The target is an LXG domain-containing protein from Liquorilactobacillus.

Target sequence: MEVMNMEKQIFIDKKVVTAEYLQQKASEIVSLQQELKVAVSYLSVINYLAMKKDDFATSYFIASGSLSNLNDSLENLEKSLGQISSDICPDM

Starting minibinder sequence: NKKEEKSSIYSIIKPPFDKLGEILDKLIKIVESLAKNSGSGSDEEKEKIAERIISIGKIVEKIFEIIEKLLEN

The two are predicted to dock like this:
Amino acid sequence: MEVMNMEKQIFIDKKVVTAEYLQQKASEIVSLQQELKVAVSYLSVINYLAMKKDDFATSYFIASGSLSNLNDSLENLEKSLGQISSDICPDM
Amino acid sequence: NKKEEKSSIYSIIKPPFDKLGEILDKLIKIVESLAKNSGSGSDEEKEKIAERIISIGKIVEKIFEIIEKLLEN
């Protein structure tokens, strides 16, 4: 068994929570954030059309699945964050 | 050194979570504006999105609480 630097590790129910583990999870969250940034950009355009009362264009983009795509991205983010919470929780 | 270790762990995880909070704040404002300006269509979907953003915020708070407790011990 490999000797680990104990000062840099936190043991949770025999799982290892390290700086490396947290760095990897942060990277996964950054990837999910890119999806959300795209959603912010194009929903901002749809919101602009709604504010200008262009009902046809607004309805067209909403019917194209814009809100459903956002919900899917948020669901993936929620699942990833829930997994991190479960992985580090001492009494789960 | 627990203080330095706690600071290092927070410096890794805090920036992407702070940025996530900024993005979520923009999203909920856009969804609320769409609900006001785009009529009654897709009201259920808009409500589900708002509830999910709130749920995500609670999970982020929980993650930081767990990390703080583990670092105190």

All structures and changes in binding described here come from computation, not measurement.

E5K+I66Y alters binder Glu5, which only grazes target Lys8, and Ile66, which rests on target Ile88 and Cys89. With these mutations, predicted affinity is preserved. Lys5 finds no lasting partner, while Tyr66 keeps the old contacts and adds target Pro90. Binder Ile63 loses target Leu81, perhaps offsetting that gain. The starting sequence remains the working design.

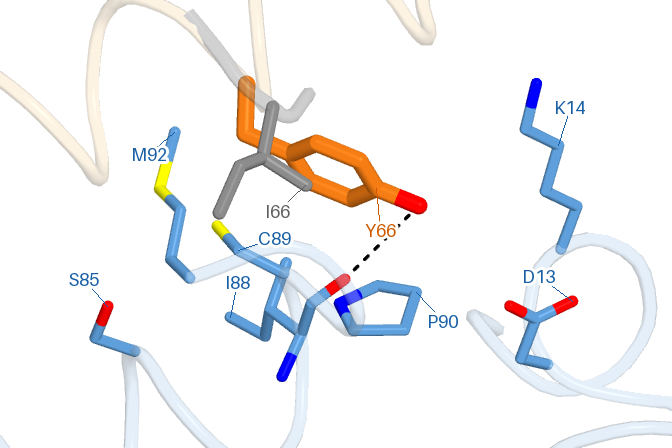
I66Y, with the old side chain in gray, the new one in orange and target residues, including Ile88, Cys89 and Pro90, in blue. Only one of the repeated predictions is pictured each time, with dashes for its possible hydrogen bonds; the text goes by what most predictions agree on, which may be fewer bonds.

I13F+F17R changes the binder's first helix, where Ile13 brushes target Leu22 and Ala26, and Phe17 lies against target Ile29 and Leu81. The pair renders the binder more potent in the prediction. Phe13 spreads over target Leu22, Lys25, Ala26 and Ile29, while Arg17 makes no sustained contact. The ring at 13 plausibly fills this largely nonpolar patch better, though neither mutation is tried alone. Both enter the working design.

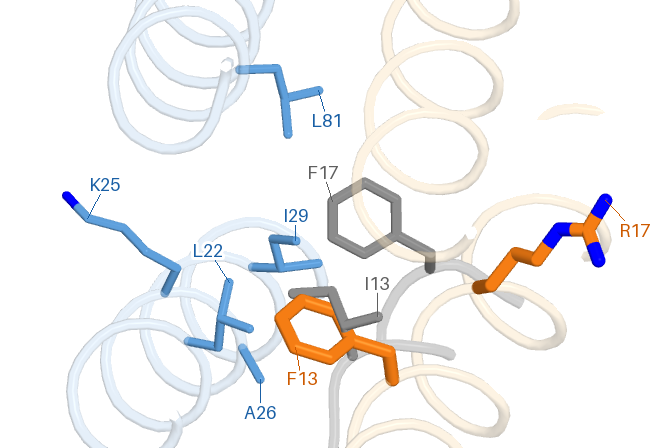
I13F+F17R beside target Leu22, Lys25, Ala26, Ile29 and Leu81.

E45R+L70E replaces binder Glu45, which meets target Leu67, and Leu70, which now meets target Pro90. The prediction marks this mutant as probably a worse binder. Arg45 keeps Leu67 and reaches target Ile62, hydrogen bonding to its backbone, but Glu70 only skims target Val17. Lost nonpolar contact at 70 may outweigh the new bond, and the pair is dropped.

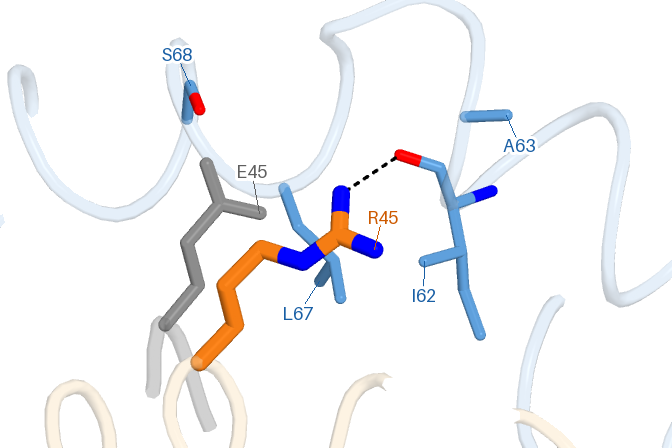
E45R with target Ile62, Ala63, Leu67 and Ser68.

P16K+S38L alters binder Pro16, seated on target Ile29 and Val30, and loop residue Ser38, at the fringe of target Ala50, Thr58 and Ile62. After these mutations, the binder is expected to hold on far more loosely than the working design. No reliable complex emerges, so new contacts cannot be read. Lysine may suit proline's compact, nonpolar seat poorly, or leucine may disturb the loop.

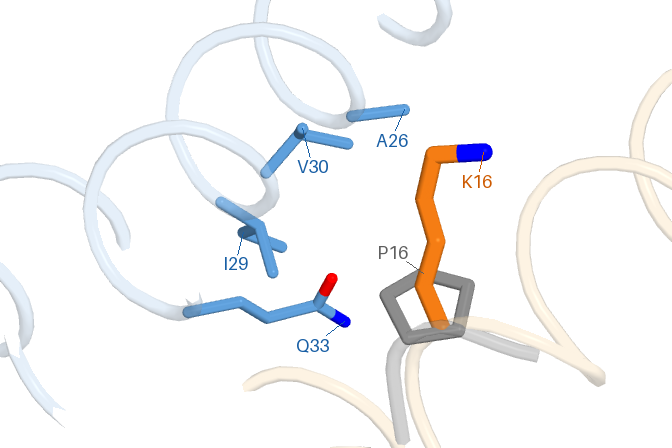
P16K with target Ala26, Ile29, Val30 and Gln33.

I9W+L34V+I56L involves binder Ile9, against target Ala19 and Leu22; Leu34, against target Ile46 with a backbone hydrogen bond to Asn47; and Ile56, against target Leu74, Leu77 and Glu78. The mutant shows greatly reduced predicted binding, and its placement is uncertain. All the replacements are hydrophobic, so size or shape is the likelier problem, but the responsible position is unknown.

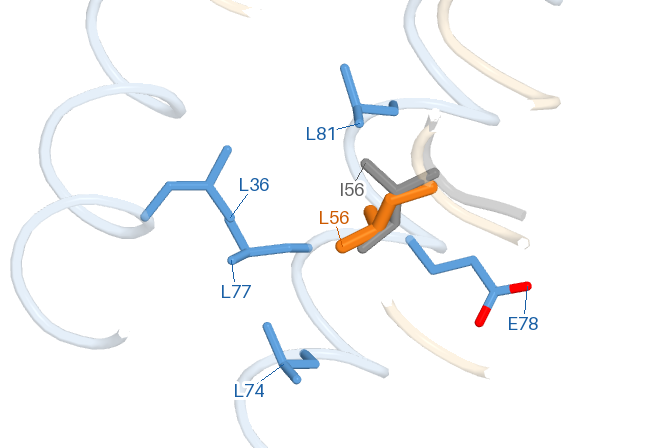
I56L among target Leu36, Leu74, Leu77, Glu78 and Leu81.

L20A+S33N changes binder Leu20, which touches target Ile29 and Gln33, and Ser33, which hydrogen bonds to target Asn47. When the pair is modeled, the complex is strongly destabilized and has no dependable geometry. Alanine could leave a gap, and the longer asparagine may not reproduce serine's bond.

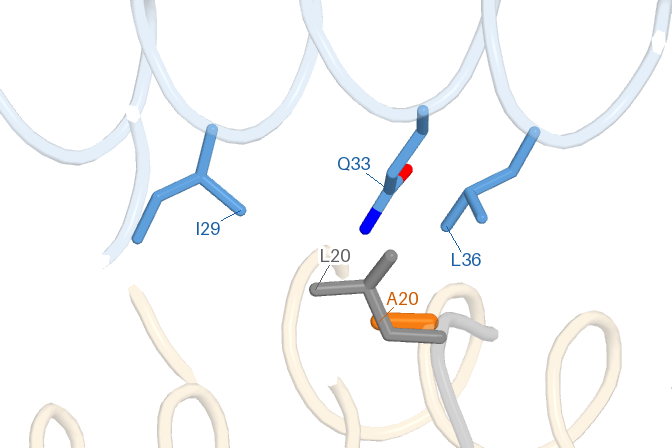
L20A near target Ile29, Gln33 and Leu36.

I30K+I49V replaces binder Ile30, in contact with target Leu43 and Asn47, and Ile49, in contact with target Leu67, Leu70 and Asn71. With this pair, predicted affinity falls steeply, and the binder cannot be placed with confidence. A charge beside Leu43 is a plausible cost, as is a shorter side chain against the other leucines.

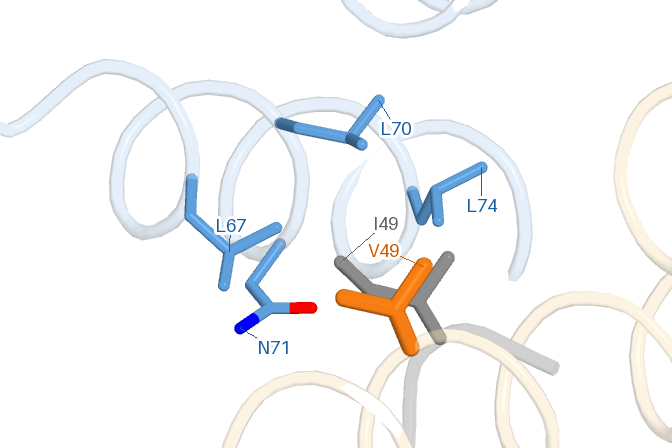
I49V facing target Leu67, Leu70, Asn71 and Leu74.

N37L+I63Y alters binder Asn37, lying on target Ala50 and Met51, and Ile63, lying on target Leu81, Ile84 and Ser85. The mutations render the binder far less potent in the prediction, leaving no trustworthy structure. Tyrosine may be too bulky for its site, though the loss of Asn37 could matter as well. The working design still carries only I13F+F17R.

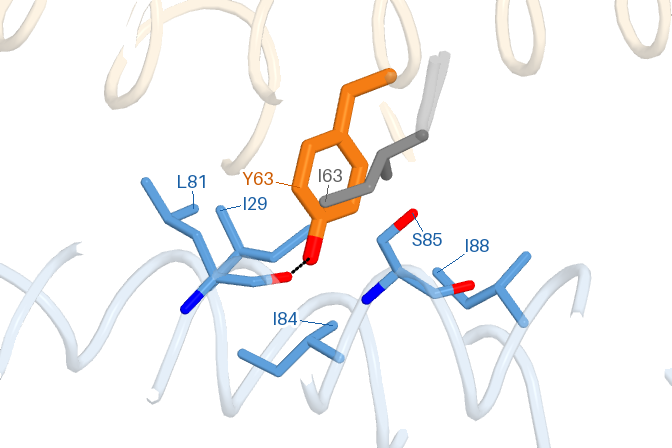
I63Y with target Ile29, Leu81, Ile84, Ser85 and Ile88.

I12L+L34F changes binder Ile12, next to target Gln23, and Leu34, which touches target Ile46 and bonds through its backbone to Asn47. This mutant is predicted to be a much better binder. Leu12 simply keeps Gln23. Phe34 retains the backbone bond and fits among target Ile46, Asn47, Ala50, Thr58, Ile62 and Leu67, while binder Leu27 and Val31 gain target Leu43. A ring filling this mostly hydrophobic hollow is the likely explanation, consistent with the smaller valine's poor showing, although neither is isolated. Both mutations join the working design.

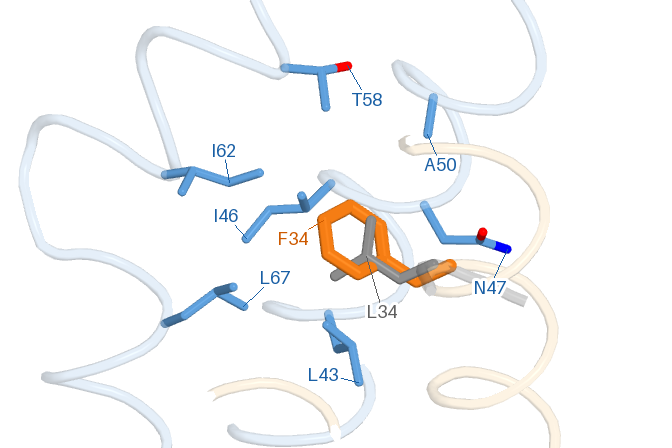
L34F with target Leu43, Ile46, Asn47, Ala50, Thr58, Ile62 and Leu67.

I9E+S33T revisits binder Ile9, on target Ala19 and Leu22, and Ser33, the hydrogen bond partner of target Asn47. After these mutations, the predicted hold is far looser than the working design's, with no credible bound arrangement. Threonine keeps a hydroxyl, but its branch may crowd the site or strain the helix. Glutamate beside a leucine is another possible cost.

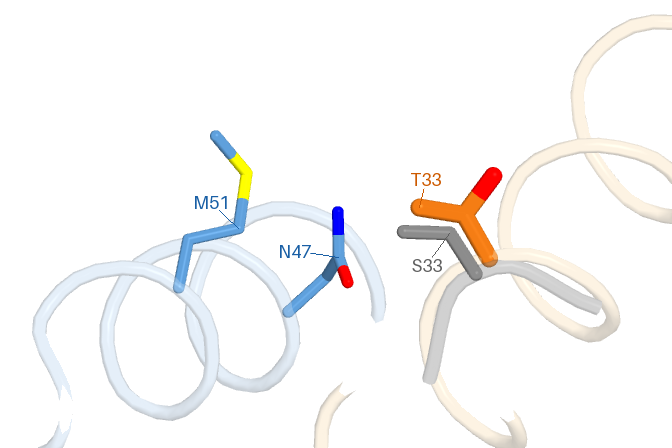
S33T beside target Asn47 and Met51.

K19E+G41R+R52T alters binder Lys19, which touches target Gln33; loop residue Gly41, which has no regular partner; and Arg52, which bonds to target Asn71, touches Leu74 and Glu75, and forms a salt bridge with Glu78. The mutant shows improved predicted binding, and the binder shifts on the target. Glu19 hydrogen bonds to Gln33 and pairs with target Lys37, formerly a like-charged neighbor. Arg41 engages target Asp55 through a salt bridge and a backbone hydrogen bond, touches Thr58 and bonds to Ser59. Thr52 gives up Glu78 but keeps the Asn71 bond and meets target Leu43. Better charge matching probably helps, though credit cannot be divided. All three are carried forward.

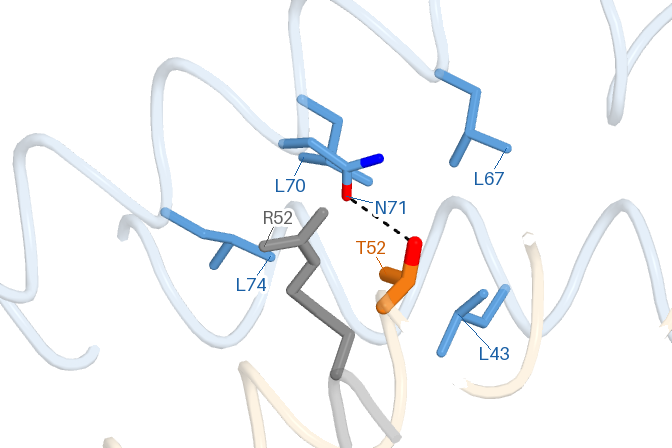
R52T with target Leu43, Leu67, Leu70, Asn71 and Leu74, the old binder superimposed on the new pose.

K6L+I9E changes binder Lys6, which stays clear of the target, and Ile9, which touches target Leu22. When the pair is modeled, the complex is essentially unaffected. Leu6 remains unengaged and Glu9 still reaches Leu22, so the pair is not kept. This tolerance points toward S33T as the trouble in I9E+S33T, although the pose has since moved.

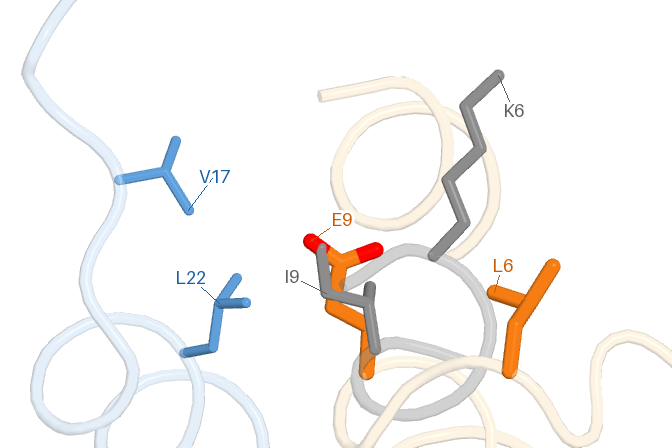
K6L+I9E near target Val17 and Leu22.

S40G+I66K replaces binder Ser40, a loop residue with no persistent contact, and Ile66, now against target Leu81 and Ile84. Here predicted affinity drops sharply. Gly40 stays unengaged, while Lys66 turns to target Ser85 and Cys89, hydrogen bonding to both. Binder Glu19 loses its bond to target Gln33, and Ile56 loses target Leu36. Lost hydrophobic contact or a more flexible loop could be responsible.

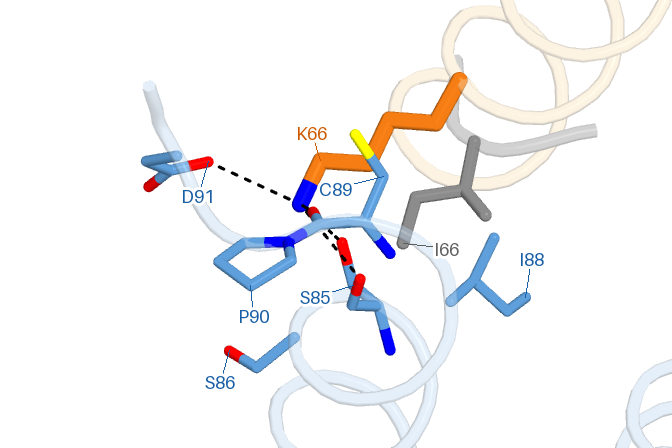
I66K with target Ser85, Ile88, Cys89 and Pro90, the old binder superimposed on the new pose.

I63T+I66K puts the same lysine in place of binder Ile66 and also changes Ile63, which touches target Leu81. The pair renders the binder neither more nor less potent in the prediction. Thr63 only brushes target Leu81 and Ser85, Lys66 lies along target Ser85 and Cys89, and binder Phe13 gains target Ile88. Lysine at 66 can thus be accommodated, which casts suspicion on S40G unless Thr63 is compensating. The working design stands.

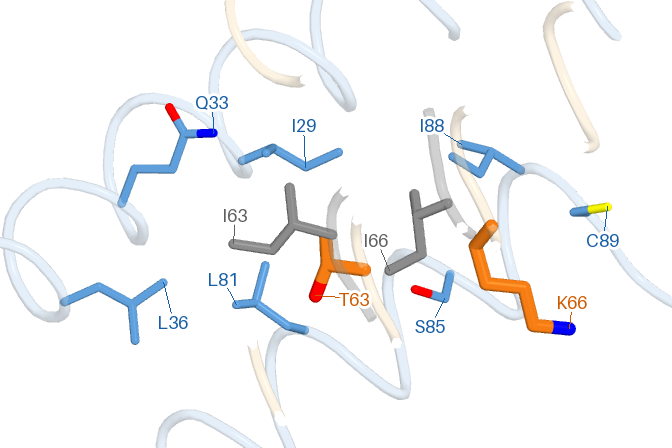
I63T+I66K with target residues including Leu81, Ser85, Ile88 and Cys89.

P16L+I30K alters binder Pro16, which touches target Val30 and bonds through its backbone to Gln33, and Ile30, which sits against target Leu43, Ser44 and Asn47. The prediction indicates a much worse binder, without a convincing pose. Both positions have been changed in earlier poor mutants, so either may contribute.

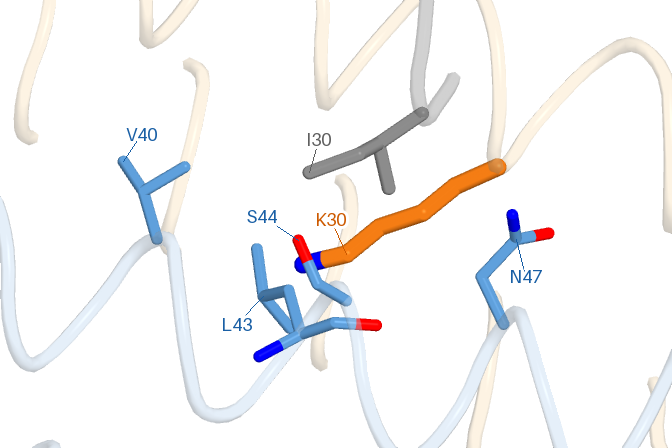
I30K with target Val40, Leu43, Ser44 and Asn47, the mutant overlaid on the earlier design's pose.

E5R+I30K+I63T combines mutations at binder Glu5, which is free of the target, Ile30, on target Leu43, Ser44 and Asn47, and Ile63, on target Leu81. After them, the binder is expected to hold on far more loosely than the working design, and its position is unresolved. Since I63T was tolerated alongside I66K, the recurring Lys30 is a natural suspect, though Arg5 is not cleared.

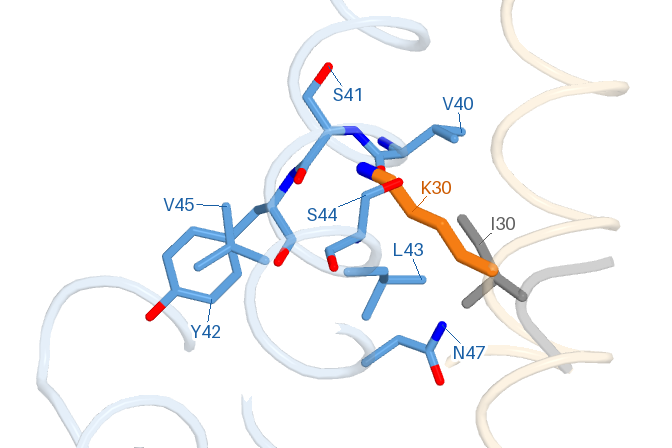
I30K near target Val40, Leu43, Ser44 and Asn47, the mutant overlaid on the earlier design's pose.

L12K+I30E+I66K brings charge to binder Leu12, which touches target Leu22, Gln23 and Ala26, and to Ile30 and Ile66, at their sites around target Leu43 and Leu81 respectively. The mutant shows greatly reduced predicted binding, in a shifted pose. Lys12 keeps only Gln23. Glu30 hydrogen bonds to target Ser44 and Asn47, and Lys66 to target Ser85 and Cys89. These bonds apparently cannot repay the loss of hydrophobic side chains.

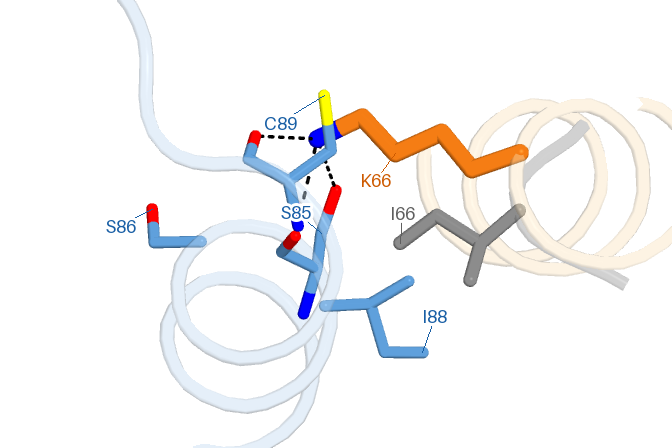
I66K with target Ser85, Ser86, Ile88 and Cys89, the old binder superimposed on the new pose.

I23T+I56G+K69I changes binder Ile23, on target Leu36 and Lys37; Ile56, nestled among target Leu36, Ala39, Val40, Leu43 and Leu74; and Lys69, on target Met92. When these are modeled, the complex is strongly destabilized and the binder moves. Thr23 keeps Leu36 and bonds to target Gln33, Gly56 merely grazes target Glu78 and Leu81, and Ile69 disengages. Emptying the hydrophobic site at 56 with a residue that also weakens helices is probably the main cost.

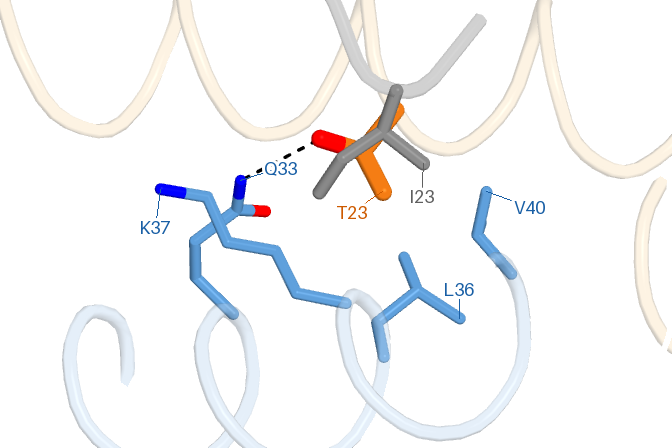
I23T with target Gln33, Leu36, Lys37 and Val40.

K2E+E5R swaps charges at binder Lys2 and Glu5, neither of which maintains contact with the target. With this swap, predicted affinity falls a long way. The new side chains are also unengaged, yet binder Leu12 loses target Leu22, Gln23 and Ala26. Local contacts do not explain this, and the result weakens the case against Lys30 in E5R+I30K+I63T.

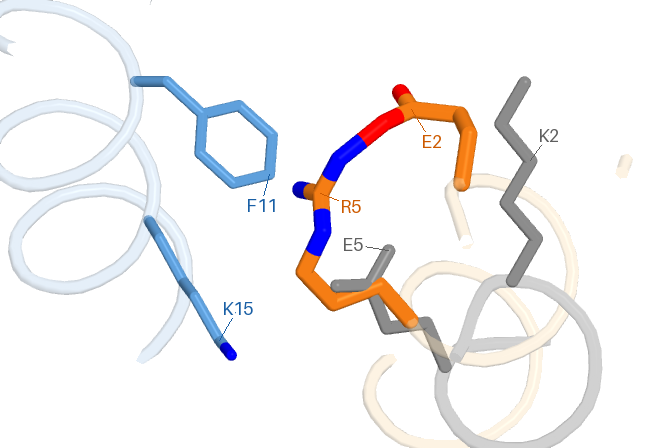
K2E+E5R with target Phe11 and Lys15.

The best design overall carries I12L+I13F+F17R+K19E+L34F+G41R+R52T. It has a confidently modeled interface and is predicted to bind far better than the starting design.

Final sequence: NKKEEKSSIYSLFKPPRDELGEILDKLIKIVESFAKNSGSRSDEEKEKIAETIISIGKIVEKIFEIIEKLLEN

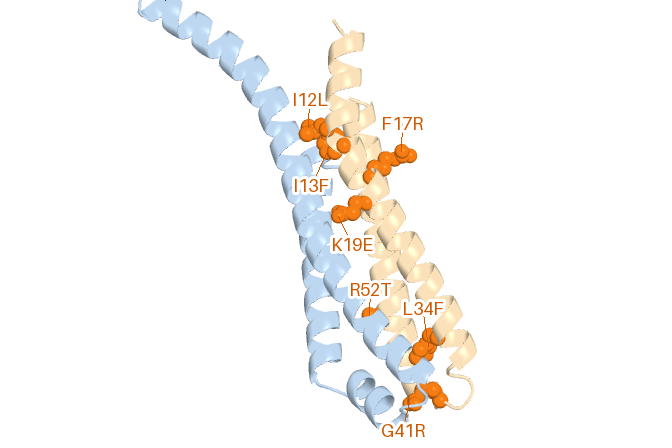
The final complex, with the target in pale blue, the binder in pale orange and side chains that differ from the start as orange spheres.

The predictions favor a binder that covers this target's helices with hydrophobic side chains and places matched polar groups around them. Because mutations came in groups, each positional preference is an inference. Aromatic rings suit binder position 13, over target Leu22, Ala26 and Ile29, and position 34, beside target Asn47 and Ala50, though Phe34's wider contacts do not persist in the final pose. Aliphatic side chains at binder 12, 20, 23, 30, 49, 56 and 59 carry much of the remaining interface, notably around target Leu36, Leu43 and Leu74, and compact Pro16 suits target Val30.

Among polar contacts, the models favor an acid at binder 19 facing target Lys37, arginine at 41 facing target Asp55 and Ser59, and small hydroxyl residues at 33 and 52 for target Asn47 and Asn71. Binder positions 9, 63 and 66 accept some substitutions, depending on the accompanying mutations. The predictions argue against charge at 30, shrinking 20 or 56, replacing Pro16 or Ser33, and assuming that an extra hydrogen bond must help or that loop and N-terminal residues outside the interface are free to change.